A methionine sits on a loop of the target, a TetR/AcrR family transcriptional regulator C-terminal domain-containing protein from Vibrio. Its greasy side chain stands out beside a helix rich in aspartate and glutamate, and together the loop and helix formed the site for a 113-residue nanobody.

Target sequence: MALIYNPSISVEQQLADYLLQKLDFLYHDFGMPLAKMVIGEFIRAPELSEKYLHQLQNHDDKLEQWFADAIEDRKLKMQDPAQMSSMLMCLLNGNFMWPQLVANQEIPSRERRKQIIADIVQLFLDGYRCH

Starting nanobody: QVQLVESGGGLVQPGRSLRLSCAASGYTEDFKWRAWYRQAPGKQRELVASIYKEKSANYADSVKGRFTISRDNGKNTVYLQMNSLKPEDTAVYYCNVNSGDYWGQGTQVTVSS

Predicted complex (target, then binder):
């Protein structure tokens, strides 16, 4: 997945496209059965999960750099890009990962993903957009 | 235990310059976010300048063009060069890393005739 800040495209569109690509990877390349197995292993073996969670939590440098570039372009408020990435991922995972992992919900249709992601992006930008 | 120590503050006349330093110790990770905040008496602490990694520097409008944030490559030190100082820059200046996880004790900057 590539994410390079483009000042000629709206931050809404760039974030929405990135989140859709991230969901396509989770749902259709990686797959929820494998995700359940990996998370179950982390829960069963806490010492192992600490190591892997540390590694996973440090791996979204592309989104952090995208935020840093958007802040420099004065599209977003001056704040820590890692914090912004964490907040955005919480919104994504709360809608598209946790219900499927722990409540056995079906993955949403592509049309519903687009609508929910648009709502997530709008909510996020209402908090972080420059005025 | 991470410790941040600010230095370089002082009393100066308007129009003069100061260079603040923030030295970090007691940690093993490379913090990507580093920032300078200031707090004048009776006011809320405000973000003055930030740097992400070694390139993405940003400034509050009130200091843009006068202040420059930088960091030392391979060292855990962040700097704030403050030029053309004004009385309204009078405050305690704090360095911060990792989105507020770590703060220094602060260094006083007073700009007065």

All structures and binding effects here were computed, not measured. Numbering runs sequentially along each chain and follows no antibody scheme. Each variant was made from the best design so far, called the template, beginning with the starting nanobody.

## Positions 50 and 59

After changing the binder's serine 50 to leucine and tyrosine 59 to tryptophan, predicted binding was far weaker. Both CDR2 residues had only grazed the target, Ser50 at Met78 and Tyr59 at Arg74 and Met78. The variant could not be placed reliably, perhaps because the larger side chains lacked room.

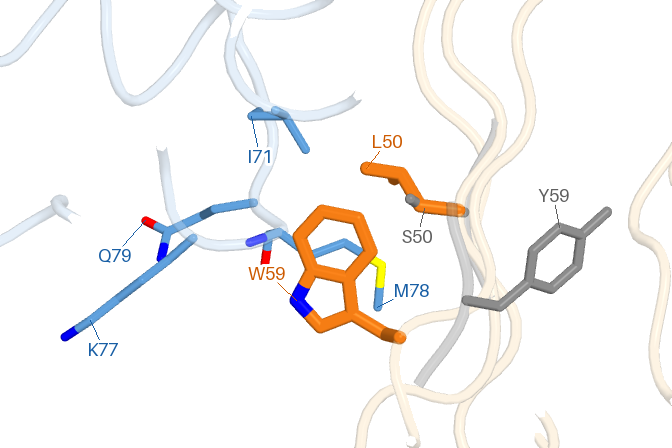
Serine 50 to leucine and tyrosine 59 to tryptophan, overlaid on the template's pose, with old side chains gray, new ones orange and target Ile71, Lys77, Met78 and Gln79 blue. Only one of the repeated predictions is pictured each time, with dashes for its possible hydrogen bonds; the text goes by what most predictions agree on, which may be fewer bonds.

## Positions 33, 52 and 99

With tryptophan 33 changed to tyrosine, tyrosine 52 to isoleucine and serine 99 to tyrosine, the modelled interaction was severely undermined. Trp33 had rested against target Gln79, Asp80 and Pro81, while Tyr52 hydrogen-bonded to target Glu64 and the Ser99 backbone to target Asp80. No dependable pose emerged, and with all three CDRs altered, no single substitution could be blamed.

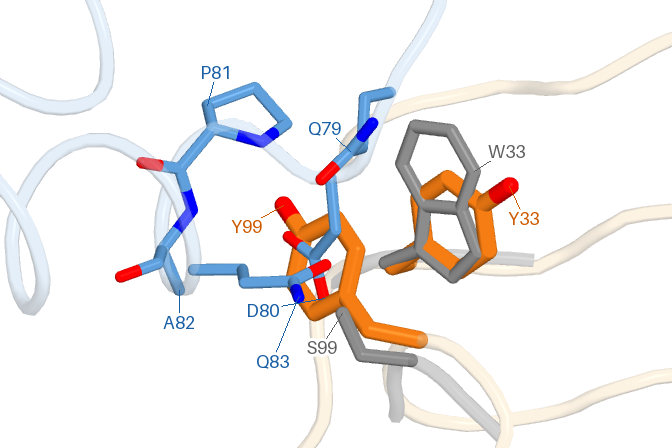
Tryptophan 33 to tyrosine and serine 99 to tyrosine, overlaid on the template's pose beside target Gln79 through Gln83.

## Position 53

Changing lysine 53 to glycine gave a binder predicted to hold the target more loosely. Lys53 had only brushed target Gln65, and the variant's placement was uncertain, so the contacts did not explain the drop. Glycine may have loosened CDR2, or the positive charge may have been useful near an acidic surface.

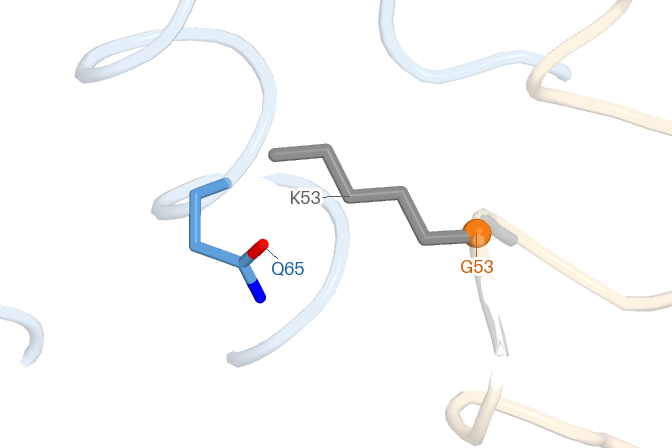
Lysine 53 to glycine, near target Gln65.

## Positions 32 and 52

Benchmarked against the template, the variant changing lysine 32 to arginine and tyrosine 52 to phenylalanine ranked lower for predicted binding. Lys32 had formed salt bridges with target Asp61 and Glu64. Arginine keeps the charge but changes its shape, and phenylalanine lacks the hydroxyl for Tyr52's hydrogen bond to target Glu64. Either could have mattered, and there was no trustworthy pose to consult.

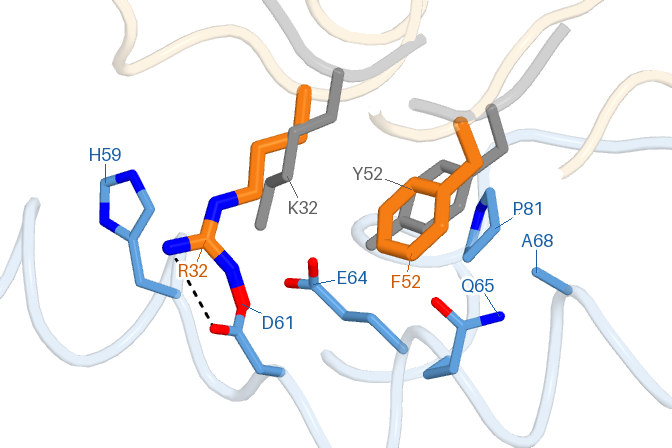
Lysine 32 to arginine and tyrosine 52 to phenylalanine, with target Asp61, Glu64, Ala68 and Pro81.

## Position 99

Basically, serine 99 to glutamine pushed predicted binding downward. This CDR3 serine had nestled against target Asp80 and bonded to it through its own backbone. Glutamine has the same backbone, yet the variant found no convincing pose, suggesting that its longer side chain fitted poorly.

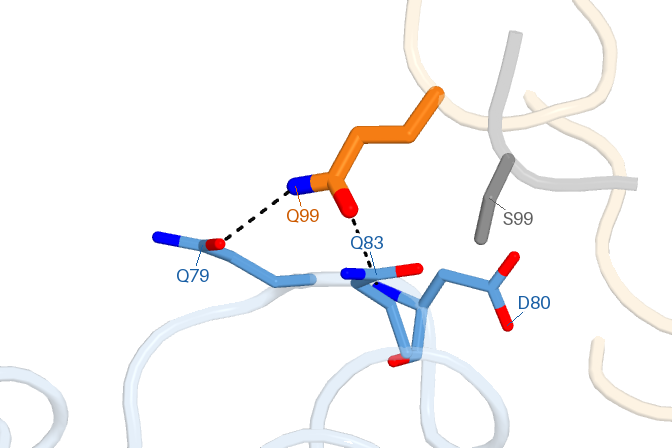
Serine 99 to glutamine, beside target Gln79, Asp80 and Gln83.

## Positions 56 and 98

After changing serine 56 to asparagine and asparagine 98 to aspartate, predicted binding was stronger, and this variant became the template. Ser56 had scarcely reached the target helix. Asn56 hydrogen-bonded to its Gln65, Asp69 and Glu72, and both leaned on Ala68 and bonded to that residue's backbone.

Binder position 98 still only skimmed target Asp80. Elsewhere, Tyr52 gained contact with target Gln65, and Ser99 lost its backbone bond to Asp80. The longer amide at 56, able to donate and accept hydrogen bonds, was the likelier source of the gain, though the substitutions came together.

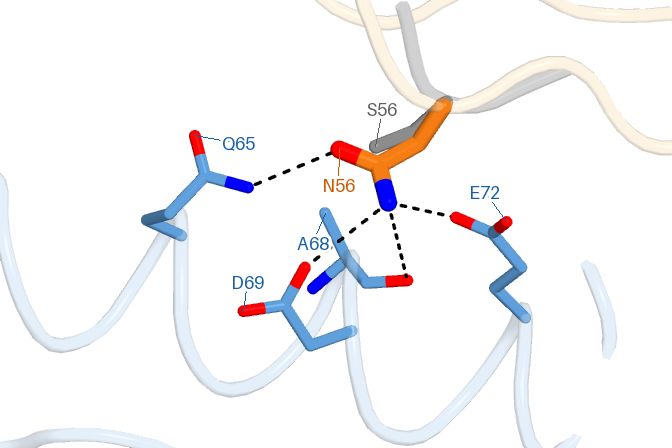
Serine 56 to asparagine, with target Gln65, Ala68, Asp69 and Glu72.

## Position 56

Due to the substitution of asparagine 56 to aspartate, the computed interaction was badly undermined. No reliable pose remained. Aspartate is nearly the same size as asparagine, but it trades the hydrogen-donating amide for a negative charge, which target Asp69 and Glu72 probably repelled.

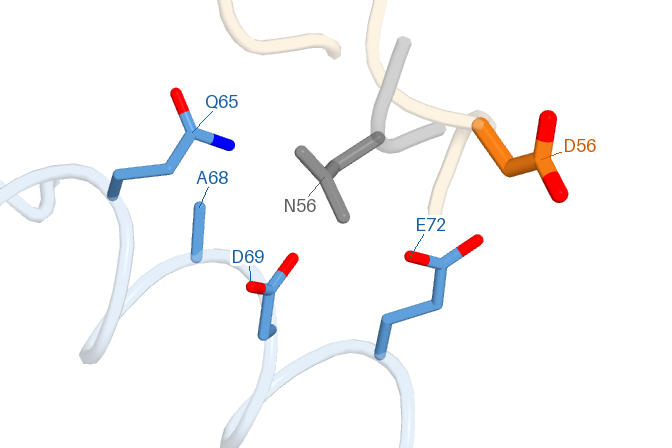
Asparagine 56 to aspartate, with target Gln65, Ala68, Asp69 and Glu72.

## Positions 52 and 99

Changing tyrosine 52 to histidine and serine 99 to glycine gave a binder expected to hold far more loosely. Tyr52 had lain against target Glu64, Gln65, Ala68 and Pro81, while Ser99 hydrogen-bonded to target Asp80 and touched Gln83. The variant's position was unresolved, but histidine's shorter reach and glycine's missing side chain could both have cost contact.

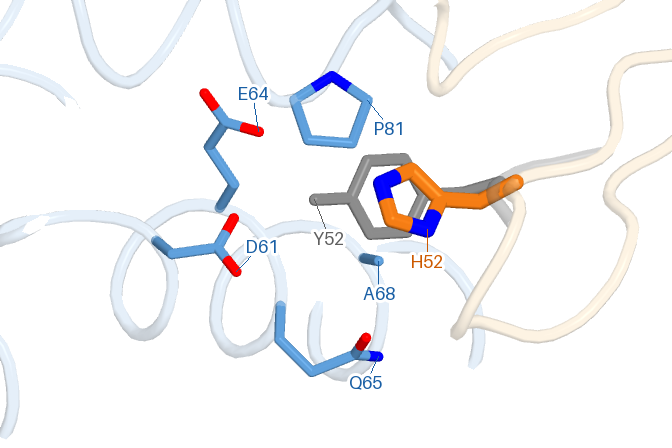
Tyrosine 52 to histidine, overlaid on the template's pose near target Glu64, Gln65, Ala68 and Pro81.

## Positions 56, 98 and 100

Against the template, the variant changing asparagine 56 to serine, aspartate 98 to asparagine and glycine 100 to leucine ranked lower for predicted binding. The hydrogen bonds at 56 gave way to a faint touch on target Glu72, and Tyr52 lost its packing against target Glu64 and Gln65. Position 98 stayed marginal, and neither residue at 100 made lasting contact. This again pointed to Asn56 without isolating it.

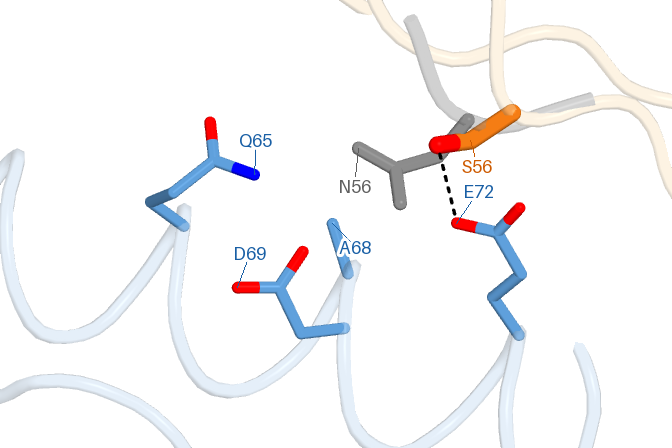
Asparagine 56 to serine, with target Gln65, Ala68, Asp69 and Glu72.

## Position 52

Put simply, tyrosine 52 to asparagine pushed predicted binding sharply downward. The variant had no credible pose. Asparagine can form hydrogen bonds, but was probably too short to reach target Glu64 while covering Ala68 and Pro81 as the ring had. As a lone substitution, it showed that position 52 mattered in itself.

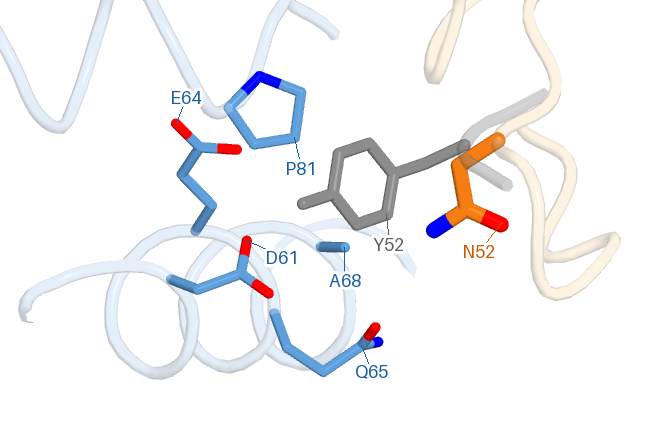
Tyrosine 52 to asparagine, overlaid on the template's pose near target Glu64, Gln65, Ala68 and Pro81.

## Position 58

After changing asparagine 58 to alanine, modelled binding was stronger, and the substitution was carried forward. Both side chains lay against target Met78, and the backbone of binder Tyr59 gained a hydrogen bond to target Arg74. A methyl group plausibly suited the nonpolar methionine better than an amide did, and may have let the strand settle closer.

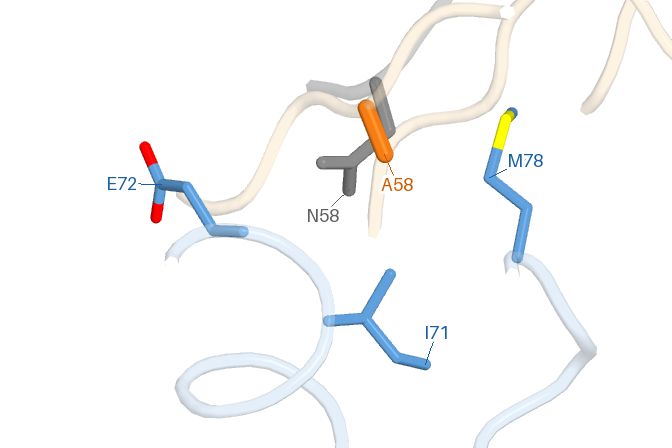
Asparagine 58 to alanine, beside target Ile71, Glu72 and Met78.

## Positions 29, 31 and 57

With glutamate 29 changed to phenylalanine, phenylalanine 31 to isoleucine and alanine 57 to threonine, the predicted interaction was reinforced. All three joined the template. Ala57 had just grazed target Glu72, whereas Thr57 bonded to it through the binder's backbone.

Positions 29 and 31 in CDR1 made no consistent target contact before or after. They could still have contributed by reshaping the loop or shedding a negative charge, so the new bond could not take sole credit.

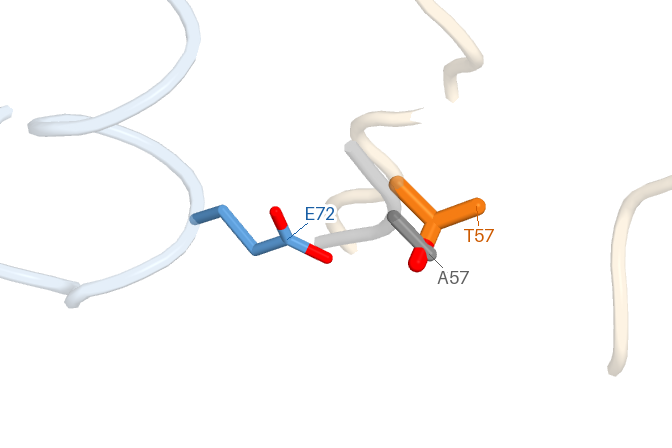
Alanine 57 to threonine, next to target Glu72.

## Positions 52, 57 and 59

Changing tyrosine 52 to leucine, threonine 57 to arginine and tyrosine 59 to phenylalanine gave a far looser predicted grip. The variant could not be positioned with confidence. Leucine cannot make Tyr52's hydrogen bond to target Glu64, and arginine may have disturbed the backbone bond to target Glu72. Tyr59 had made only light contact, but the three effects were inseparable.

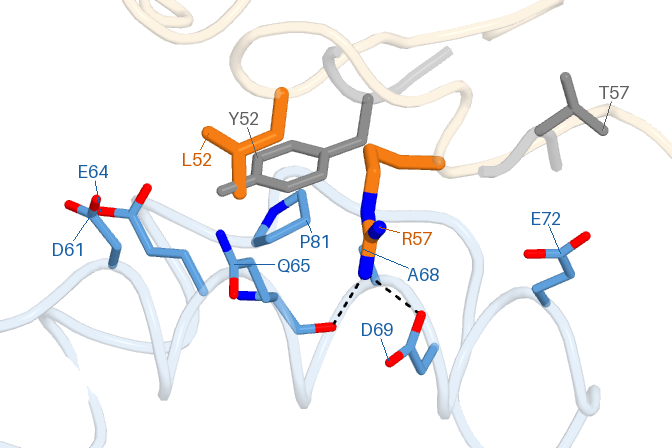
Tyrosine 52 to leucine and threonine 57 to arginine, with target Glu64, Ala68, Asp69, Glu72 and Pro81.

## Position 98

Compared with the template, the aspartate 98 to glutamate variant ranked about equally for predicted binding, and was not kept. By now Asp98 sat close to the like charge of target Asp80, which Glu98 hardly met. Binder Ser99 traded its hydrogen bond to Asp80 for bonds to target Gln79 and Gln83, and lost its packing against Gln83. The gains and losses may have cancelled.

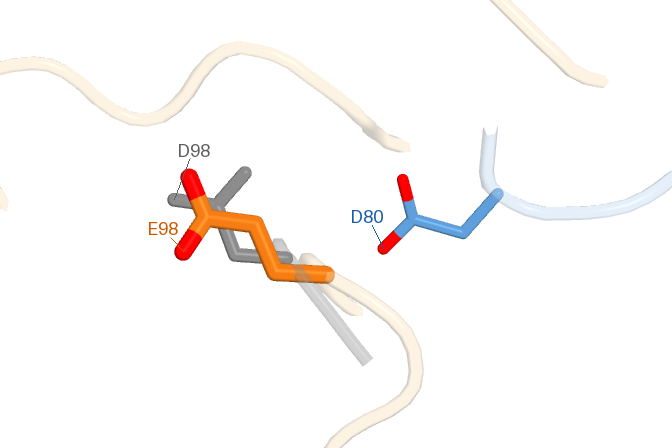
Aspartate 98 to glutamate, near target Asp80.

## Positions 52 and 99 revisited

Basically, tyrosine 52 to arginine with serine 99 to asparagine pushed computed binding far downward. No clear pose emerged. Arginine might seem a natural partner for target Glu64, but it probably could not replace the ring's fit against Ala68 and Pro81. Asparagine at 99 may also have crowded target Asp80.

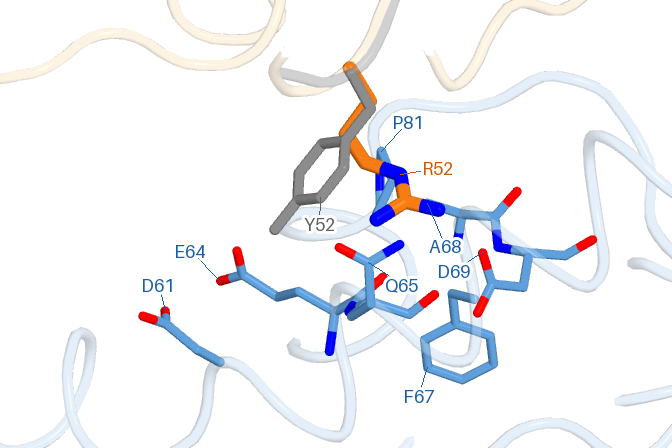
Tyrosine 52 to arginine, overlaid on the template's pose near target Asp61, Glu64, Ala68 and Pro81.

## Position 55

After changing lysine 55 to histidine, predicted binding was about the same, and the template stayed unchanged. Lys55 had brushed target Gln65 and Glu72, and His55 brushed only Glu72. With such light contact, there was apparently little to lose.

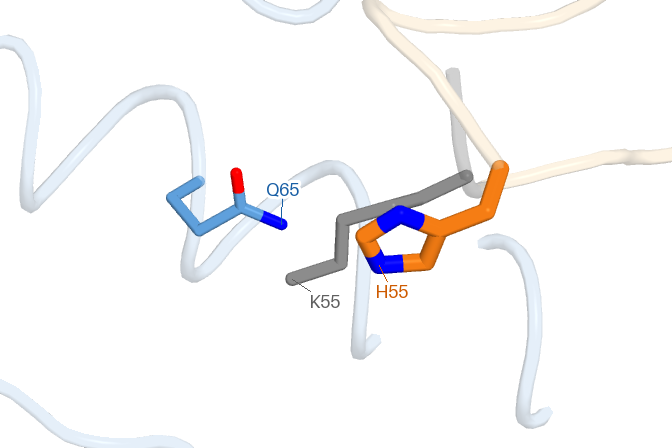
Lysine 55 to histidine, near target Gln65.

## What the target wants

The best design overall was the variant that changed glutamate 29 to phenylalanine, phenylalanine 31 to isoleucine and alanine 57 to threonine. It also inherited serine 56 to asparagine, asparagine 58 to alanine and asparagine 98 to aspartate. Its predicted binding was far better than the start's, with moderate confidence in the modelled interface.

Final sequence: QVQLVESGGGLVQPGRSLRLSCAASGYTFDIKWRAWYRQAPGKQRELVASIYKEKNTAYADSVKGRFTISRDNGKNTVYLQMNSLKPEDTAVYYCNVDSGDYWGQGTQVTVSS

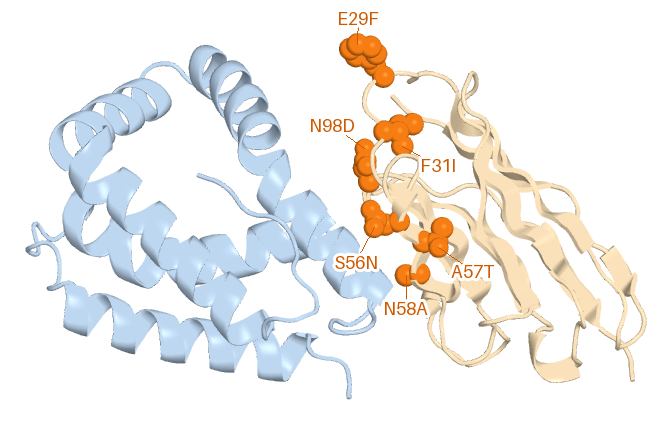
The final complex, with the target pale blue, the binder pale orange and side chains that differ from the start as orange spheres.

The predictions favored a CDR2 that offered hydrogen bonds to the target's acidic helix. That meant tyrosine at 52, with a hydroxyl for target Glu64 and a ring for Ala68 and Pro81, and a neutral amide at 56 for target Gln65, Asp69 and Glu72. The backbone of binder Thr57 also met Glu72, and a small nonpolar residue at 58 suited target Met78.

Around this core, the binder kept positive Lys32 against target Glu64, aromatic Trp33 over target Gln79 to Pro81, and small, polar Ser99 at target Asp80. Its framework Leu47 and Asp61 met target Met78 and Arg74, respectively, but were never varied.

The predictions argued against replacing Tyr52, putting a negative charge at 56, using glycine at 53 or lengthening Ser99. They also disfavored enlarging 50 and 59 together, a reminder that light contact need not mean spare room.